# Binding a Crp/Fnr-Family Regulator: Side Chains at a Helix-and-Strand Site

## The two chains

The target is a putative transcriptional regulator of the Crp/Fnr family, from bacteria. The binder is a 78-residue minibinder made of four helices.

Target sequence: MRIHLKNTLLFQNVDEDTIKKIESFTTDHKVSKDNIVFYEGDEPKYLYLLVKGVIKLYKTSSSHKEIVLKYFHENELIGEVANFENIPYPATAKAYSDVEFLKVDFEKLKEVIFLNPSLAFNIQTSLIKKIKNLENIISTNLVLDSKERVAKYIYSHSDDFFETKNIEIAEILGVSPETLSRILKFFKDNGIINIKKKYIDKETLSNYF

Starting binder, the first parent sequence: SNDPEEALRRLRGLPIGSQAQVANYFEGFLEAKDDEQMEAIEEELRAYLMKRPGFSEEDASRFTDILAELAEKVKRRR

## The site

Nothing here was measured in the laboratory: the structures and the effects on binding are all computational predictions.

The target offers two kinds of surface. One is helical and largely greasy, with L127, I128, I131, L134, I138 and L142 exposed along it, and acidic E135 and D145 among them. The other is a set of strands where the lysines K59, K65 and K70 alternate with apolar I67 and L69. E80, V81, F84 and E85 lie on a further helix.

In the starting model, binder helix 1 runs along L134 to L142, helix 2 lies between the helices and the strands, helix 3 covers the strands and reaches E85, and helix 4 sits near I138 to D145. Each candidate below carries one or more substitutions and is compared with the parent sequence, the best design so far.

## Helices 2 and 3 over the strands

Q: I would like to ask, if you don't mind, whether Q19H and E31I, made together on helix 2, are bad news for the predicted binding of the binder.

A: Yes, bad news: predicted binding is worse, and the parent sequence stays. In the parent, the E31 side chain hydrogen-bonds to the backbone of Y71. I31 cannot do this and rests against V68, K70 and Y71 instead. H19 keeps the contact with I131 and even adds a hydrogen bond to its backbone. The lost polar contact at position 31 may outweigh these gains, but the pair is not separated.

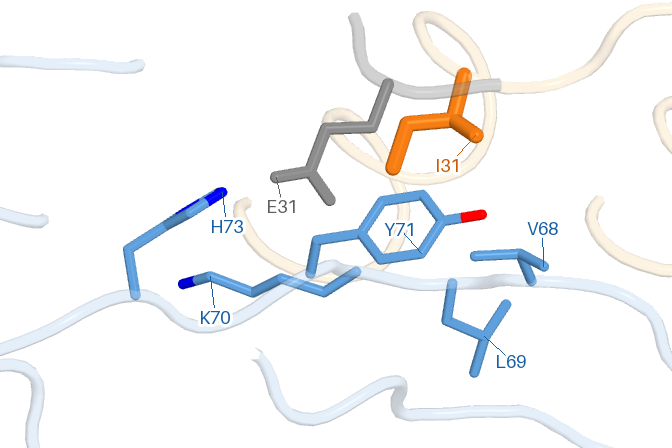
Close-up of E31I with target residues V68, L69, K70, Y71 and H73; the old side chain is gray, the new one orange and the target's residues blue. In every panel, a dashed line is a polar contact in that particular model; the description keeps to bonds found in a majority of the models.

Q: Are E36R and I41T, both on helix 3, expected to increase the affinity of the binder for the target?

A: No; a decrease is expected, and the parent sequence is kept. E36 forms a salt bridge with K65, whereas R36 sets positive charge beside positive charge, though it still touches I67. I41 sits against L69; the smaller, more polar T41 makes only light contact with V68 and L69. Charge repulsion at K65 is a plausible cause, with the weaker apolar contact possibly adding to it.

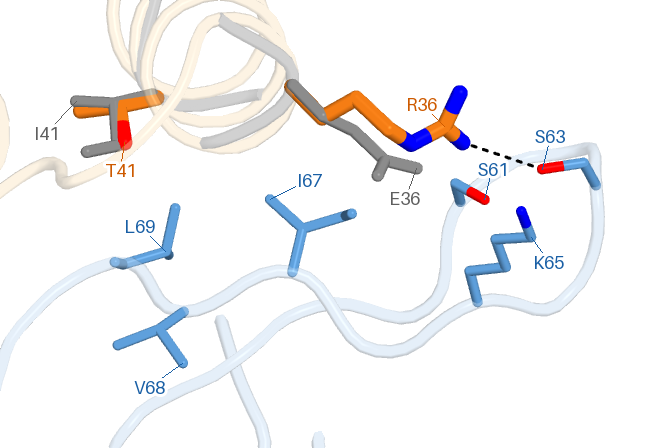
Close-up of E36R and I41T with target residues S61, S63, K65, I67, V68 and L69.

## Helix 2 against the target's helices

Q: State how the I16F and A20V substitutions on helix 2 alter the predicted interaction between the binder and the target.

A: The interaction is enhanced, and this candidate becomes the parent sequence. I16 contacts I128 and I131; F16 reaches L127 as well. A20 contacts L127 and I131; V20 keeps both and adds E80 and V81. Larger apolar side chains probably suit this greasy surface, though the two changes share the credit.

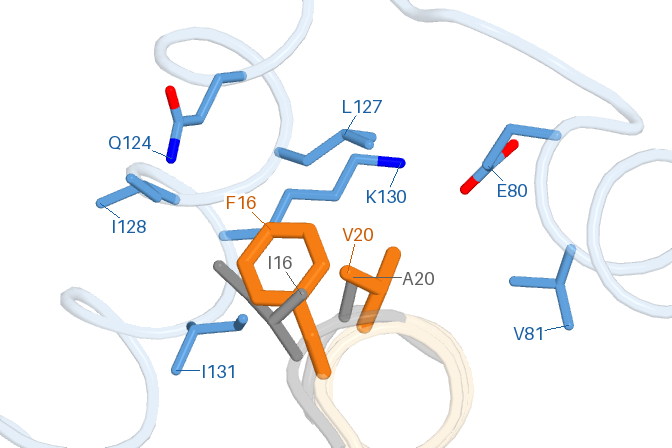
Close-up of A20V and I16F with target residues E80, V81, Q124, L127, I128, K130 and I131.

Q: I would like to ask, if you don't mind, whether G17L on helix 2 with L70I on helix 4 is bad news for the predicted binding of the binder.

A: No, it's good news: predicted binding improves, and both substitutions are carried forward. G17 has no side chain and only grazes V81 and E85, while L17 rests against F84. At position 70, isoleucine keeps the contacts with I138 and N141 but gives up I137. The new apolar contact at F84 is the likelier source of the gain, but no candidate tests it alone.

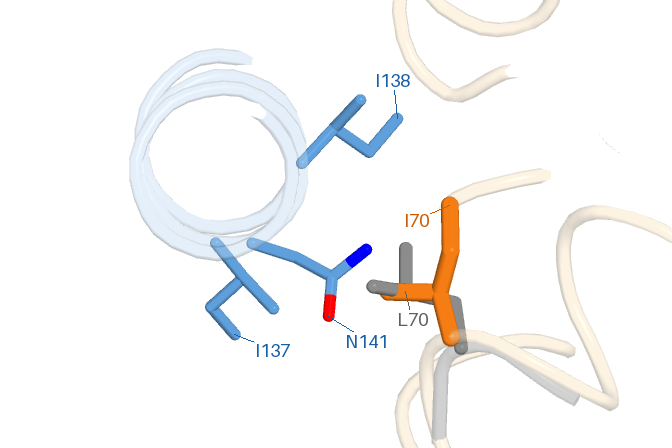
Close-up of L70I with target residues I137, I138 and N141.

## Contacts spread over all four helices

Q: Is the set L8V (helix 1), F26V (helix 2), E44D (helix 3) and R77N (helix 4) expected to increase the affinity of the binder for the target?

A: No; a decrease is expected, and the parent sequence remains. V8 keeps I138 but loses E135, V26 keeps L134 but loses I137, and N77 keeps L144 but loses the hydrogen bond to N141. D44 retains both the salt bridge with K59 and the contact with L69. Shorter side chains at 8, 26 and 77 reach less of the target, which may explain the drop; no single change can be blamed.

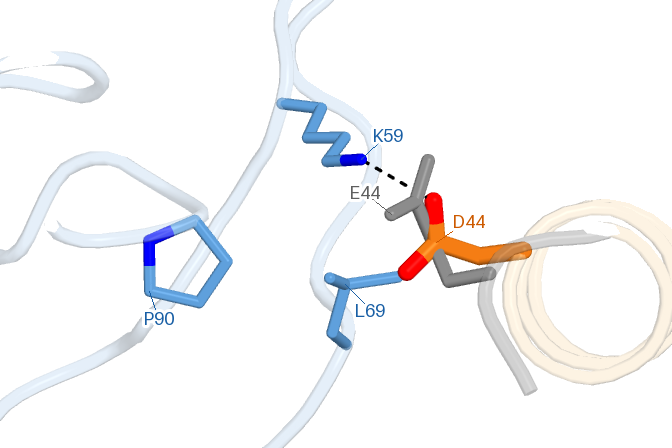
Close-up of E44D with target residues K59, L69 and P90.

Q: State how L11N on helix 1 and Q37F on helix 3 together alter the predicted interaction between the binder and the target.

A: The interaction is diminished, so the parent sequence stands. L11 sits against L134; N11 touches I131, L134 and E135 only lightly. The Q37 side chain hydrogen-bonds to the backbone of V68; F37 gives that up for contacts with V68, L69 and Y71. A polar asparagine is probably a poor match for L134, but the contribution of position 37 is not isolated.

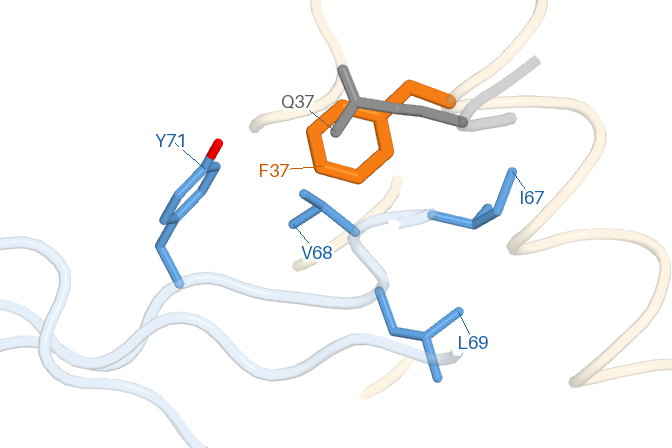
Close-up of Q37F with target residues I67, V68, L69 and Y71.

Q: I would like to ask, if you don't mind, whether Q19V and E27D, both on helix 2, are bad news for the predicted binding of the binder.

A: Yes, bad news: the candidate is predicted to bind worse and is not carried forward. Yet V19 still contacts I131, as Q19 does, and D27 still forms the salt bridge with K70 while staying close to acidic E76. The contacts do not explain this result.

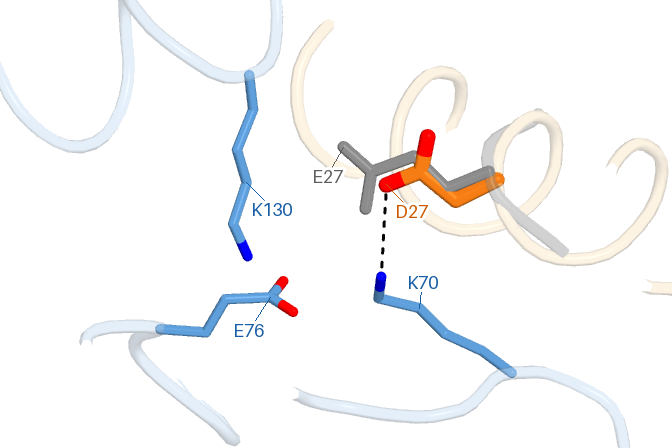
Close-up of E27D with target residues K70, E76 and K130.

Q: Are F16M on helix 2 and E36D on helix 3 expected to increase the affinity of the binder for the target?

A: No; no real change is expected, and the parent sequence is retained. M16 touches L127, I128 and I131 more lightly than F16 does. D36 keeps the salt bridge with K65 but loses the contact with I67. Both replacements preserve the basic character of the side chain, apolar at 16 and acidic at 36, which may be why the pair is tolerated.

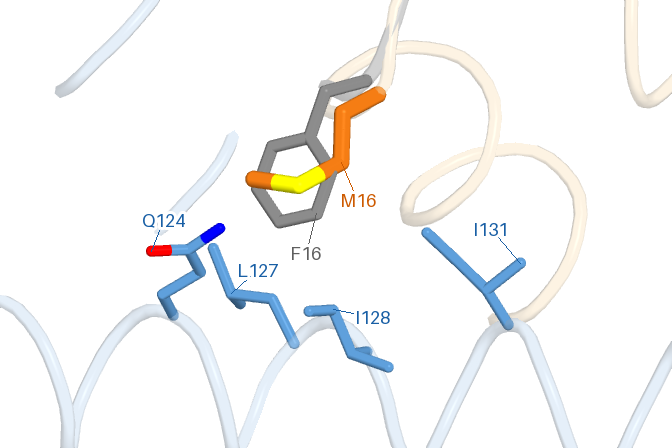
Close-up of F16M with target residues L127, I128, I131 and Q124.

## Helix 1 and the K59 corner

Q: State how the A7L and L11M substitutions on helix 1 alter the predicted interaction between the binder and the target.

A: The interaction is diminished, and the parent sequence stays. L7 still meets I138 and M11 still meets L134, just as A7 and L11 do. The one recorded loss is at neighbouring L8, which no longer contacts E135. A bulkier residue 7 might crowd this helix, but the contacts alone do not settle it.

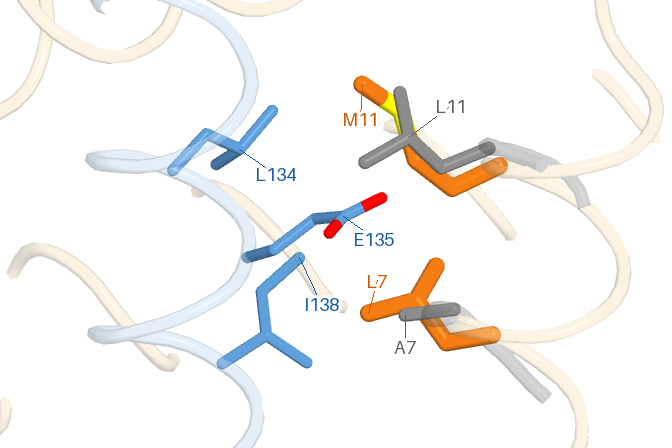
Close-up of L11M and A7L with target residues L134, E135 and I138.

Q: I would like to ask, if you don't mind, whether G28A on helix 2 and E44R on helix 3 are bad news for the predicted binding of the binder.

A: Yes, bad news: predicted binding is worse, and neither is kept. E44 forms a salt bridge with the target's K59. R44 brings like charge to K59, although it gains a salt bridge with the target's E40 and a hydrogen bond to the backbone of P90. A28 makes only slight contact with L69, and E31 loses its hydrogen bond to Y71. Repulsion at K59 may contribute, but the pair is not separated.

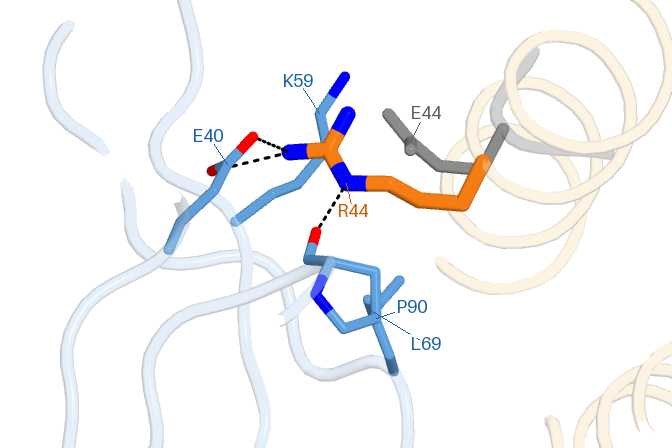
Close-up of E44R with target residues E40, K59, L69 and P90.

Q: Are E5L and L8Y, both on helix 1, expected to increase the affinity of the binder for the target?

A: No; a decrease is expected, and the parent sequence remains. Y8 keeps its contact with E135 but loses I138, which L8 covers. L5 touches L142 more lightly than E5 does. The lost apolar contact at I138 may matter, though the two changes are only seen together here.

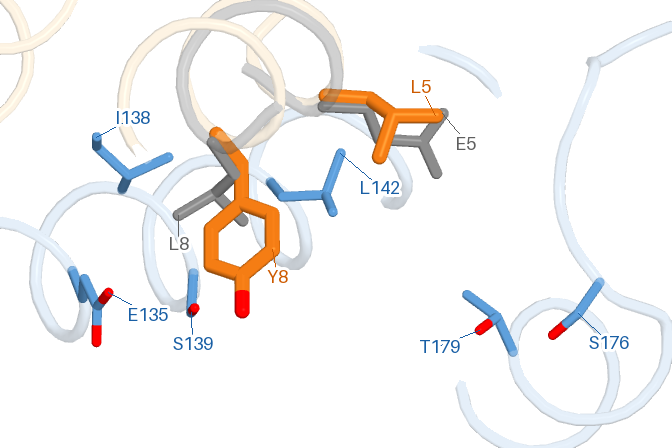
Close-up of L8Y and E5L with target residues E135, I138, S139, L142, S176 and T179.

## Polar anchors around the edge

Q: State how Q19F and E31S on helix 2, Y48H on helix 3 and K73H on helix 4 together alter the predicted interaction between the binder and the target.

A: The interaction is greatly diminished, and the parent sequence is unchanged. F19 holds I131 and adds L134. Elsewhere, contacts vanish: S31 loses the hydrogen bonds to H73 and the Y71 backbone, H48 loses its hydrogen bond to E85, and H73 of the binder loses the salt bridge that K73 makes with D145. Losing several polar contacts at once probably explains much of the large drop, without showing which counts most.

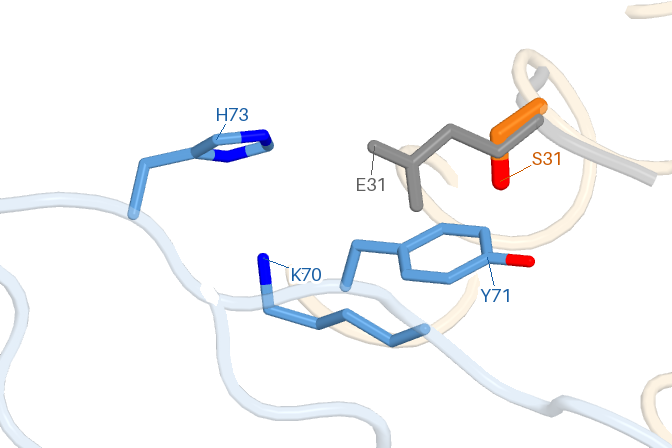
Close-up of E31S with target residues K70, Y71 and H73.

Q: I would like to ask, if you don't mind, whether F16I and E31D (helix 2), I41Y (helix 3) and R52E (in a loop) are bad news for the predicted binding of the binder.

A: Yes, very bad news: predicted binding falls far below that of the parent sequence, which stays. I16 keeps I131 but loses L127 and I128. D31 has no steady contact with the target, nor does E52, where R52 makes a salt bridge with E85. Y41 keeps L69 and gains a hydrogen bond to its backbone. Reduced apolar contact and missing polar contacts probably combine, but the shares are unknown.

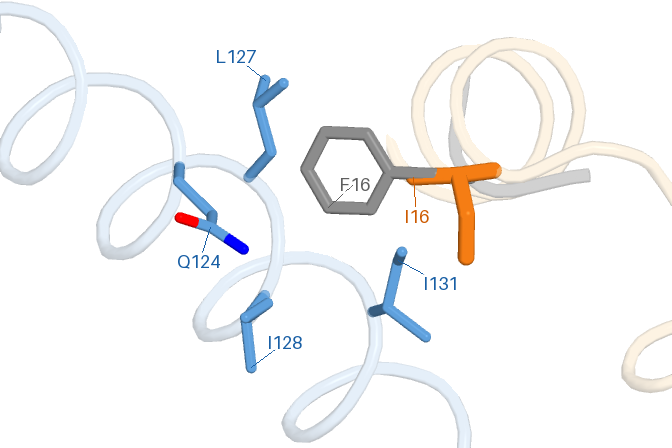
Close-up of F16I with target residues Q124, L127, I128 and I131.

Q: Is the set D3A and E5L (helix 1), S18A (helix 2) and E44V (helix 3) expected to increase the affinity of the binder for the target?

A: Yes, an increase is expected, and all four substitutions enter the new parent sequence. V44 gives up the salt bridge with K59 but still rests against K59 and L69. A3 loses a slight contact with L142, L5 touches L142 lightly, and A18 still grazes E85. Y48 gains contact with V81. An apolar residue 44 may suit L69, but the contacts do not clearly account for the gain or assign it to one change.

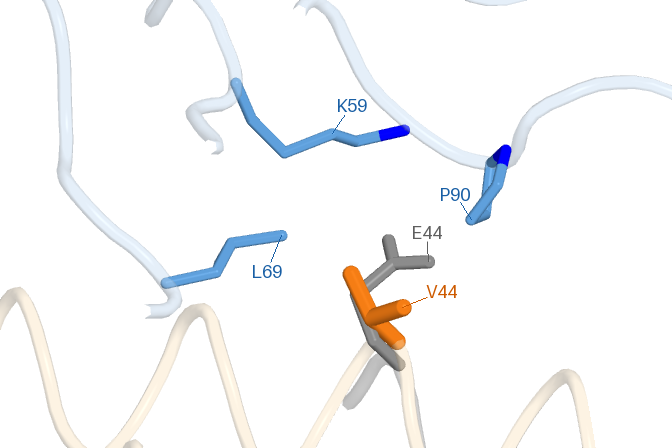
Close-up of E44V with target residues K59, L69 and P90.

## The start of helix 1 and the end of helix 3

Q: State how the L5I and R12N substitutions on helix 1 alter the predicted interaction between the binder and the target.

A: They leave the interaction essentially unaltered, and the parent sequence is kept. I5 makes firmer contact with L142 than L5 does, while N12 loses R12's salt bridge with E135 and only grazes it. A small gain may offset a small loss, though the pair cannot show this.

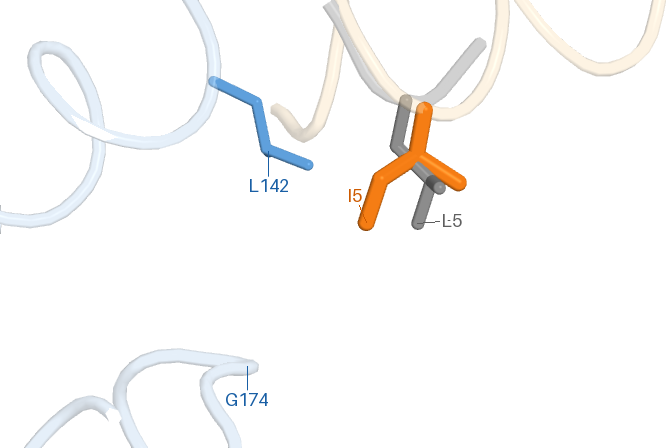
Close-up of L5I with target residues L142 and G174.

Q: I would like to ask, if you don't mind, whether Y48W on helix 3 with L67N on helix 4 is bad news for the predicted binding of the binder.

A: Yes, bad news: predicted binding is worse, and the parent sequence holds. Y48 contacts V81, E85 and I87 and hydrogen-bonds to E85. W48 touches all three lightly, without the hydrogen bond. N67, like L67, makes only slight contact with the target. The lost hydrogen bond is a reasonable suspect, with L67N a possible contributor.

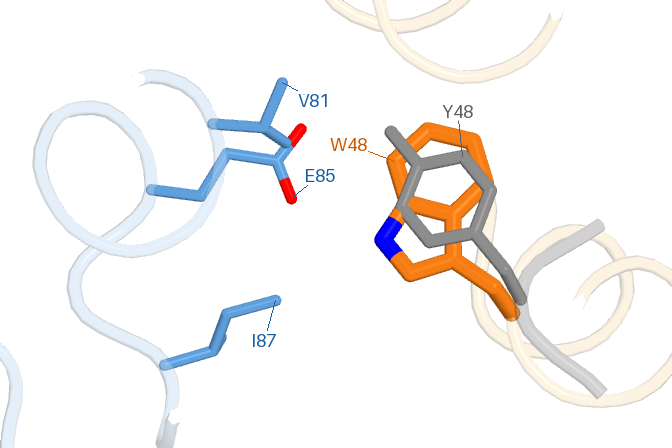
Close-up of Y48W with target residues V81, E85 and I87.

## The centre of helix 2 and the strand side

Q: Is the set N2D (near the start of the chain), F16Y (helix 2), Q37M and Y48N (helix 3) expected to increase the affinity of the binder for the target?

A: No; a decrease is expected, and the parent sequence remains. Y16 keeps F16's contacts and adds a hydrogen bond to the backbone of Q124. However, N48 has no steady contact with the target, and M37 loses the hydrogen bond to the V68 backbone. D2 keeps a slight contact with G174 but not with R149. The losses at 37 and 48 may outweigh the gain at 16, but the set is not separated.

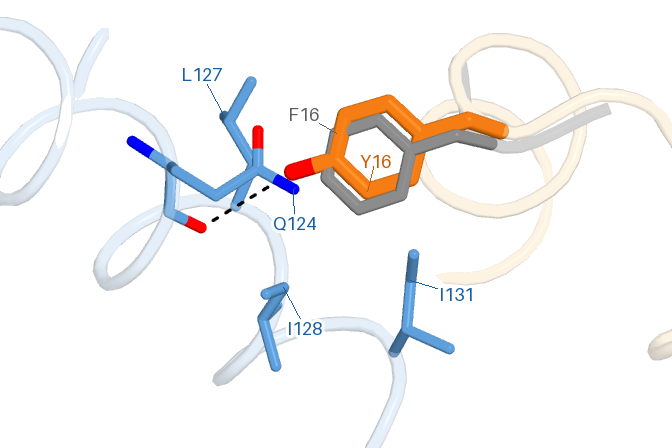
Close-up of F16Y with target residues Q124, L127, I128 and I131.

Q: State how G28Y on helix 2 and R52F in the loop alter the predicted interaction between the binder and the target.

A: They leave the interaction about as it was, and the parent sequence stays. Y28 contacts L57, L69 and K70, where G28 only grazes the last two. F52 cannot form R52's salt bridge with E85 and barely meets it. New contact on the strands may compensate for the lost charge pair.

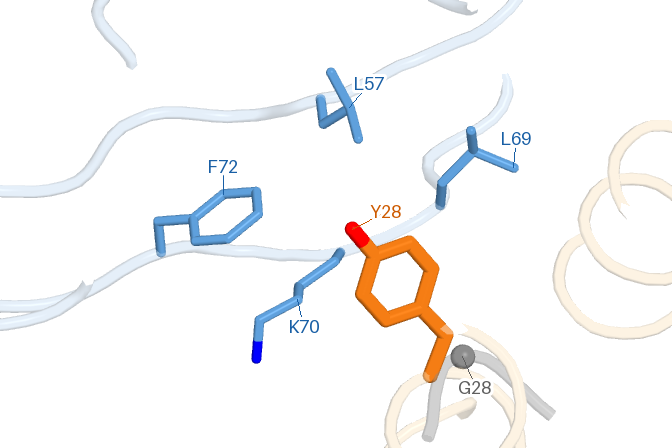
Close-up of G28Y with target residues L57, L69, K70 and F72.

## The best design

The best design is the parent sequence that took on D3A, E5L, S18A and E44V, on top of I16F, A20V, G17L and L70I. It is predicted to bind far better than the starting binder, and its modelled interface is confident. Whether it binds in reality is unknown.

Final binder sequence: SNAPLEALRRLRGLPFLAQVQVANYFEGFLEAKDDEQMEAIEEVLRAYLMKRPGFSEEDASRFTDILAEIAEKVKRRR

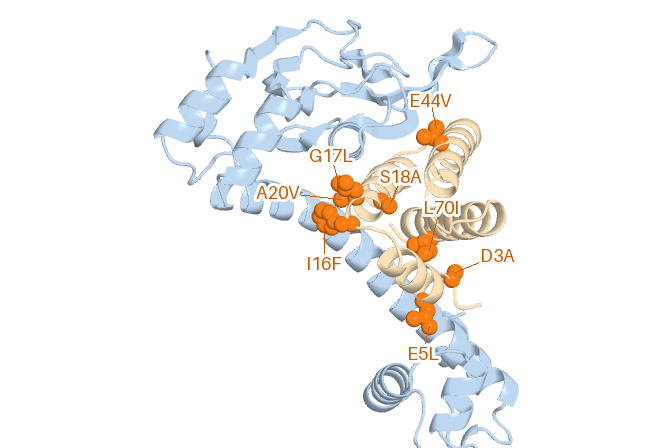
The whole final complex, with the target pale blue, the binder pale orange, and the side chains that differ from the start shown as orange spheres.

## What this target wants from a binder

The predictions favor a greasy centre on helix 2. Position 16 faces L127, I128 and I131 and favors a large apolar side chain: phenylalanine entered with a gain, methionine came out about level, and the sets containing isoleucine or tyrosine did worse. Valine at 20 and leucine at 17 extend this surface towards V81 and F84. On helix 1, leucines at 8 and 11 suit I138 and L134, and every replacement tried there came in a weaker candidate.

Around that centre, the predictions favor selected polar contacts. Glutamate at 31 reaches the Y71 backbone, and all candidates that replaced it fared worse. Tyrosine at 48, which pairs apolar contact with a hydrogen bond to E85, shows the same pattern. An acidic residue at 36 suits K65; the candidate with arginine there did worse.

Not every charge pair seems essential. Candidates that lost the salt bridges of R12 or R52 could still come out level, and valine at 44 arrived with a gain despite losing the one to K59.

What to avoid, on these predictions, is positive charge facing K59 or K65, a polar residue against L134, and trimming several contacts at once. Most substitutions were tested in company, so these are leanings rather than proven rules for each position.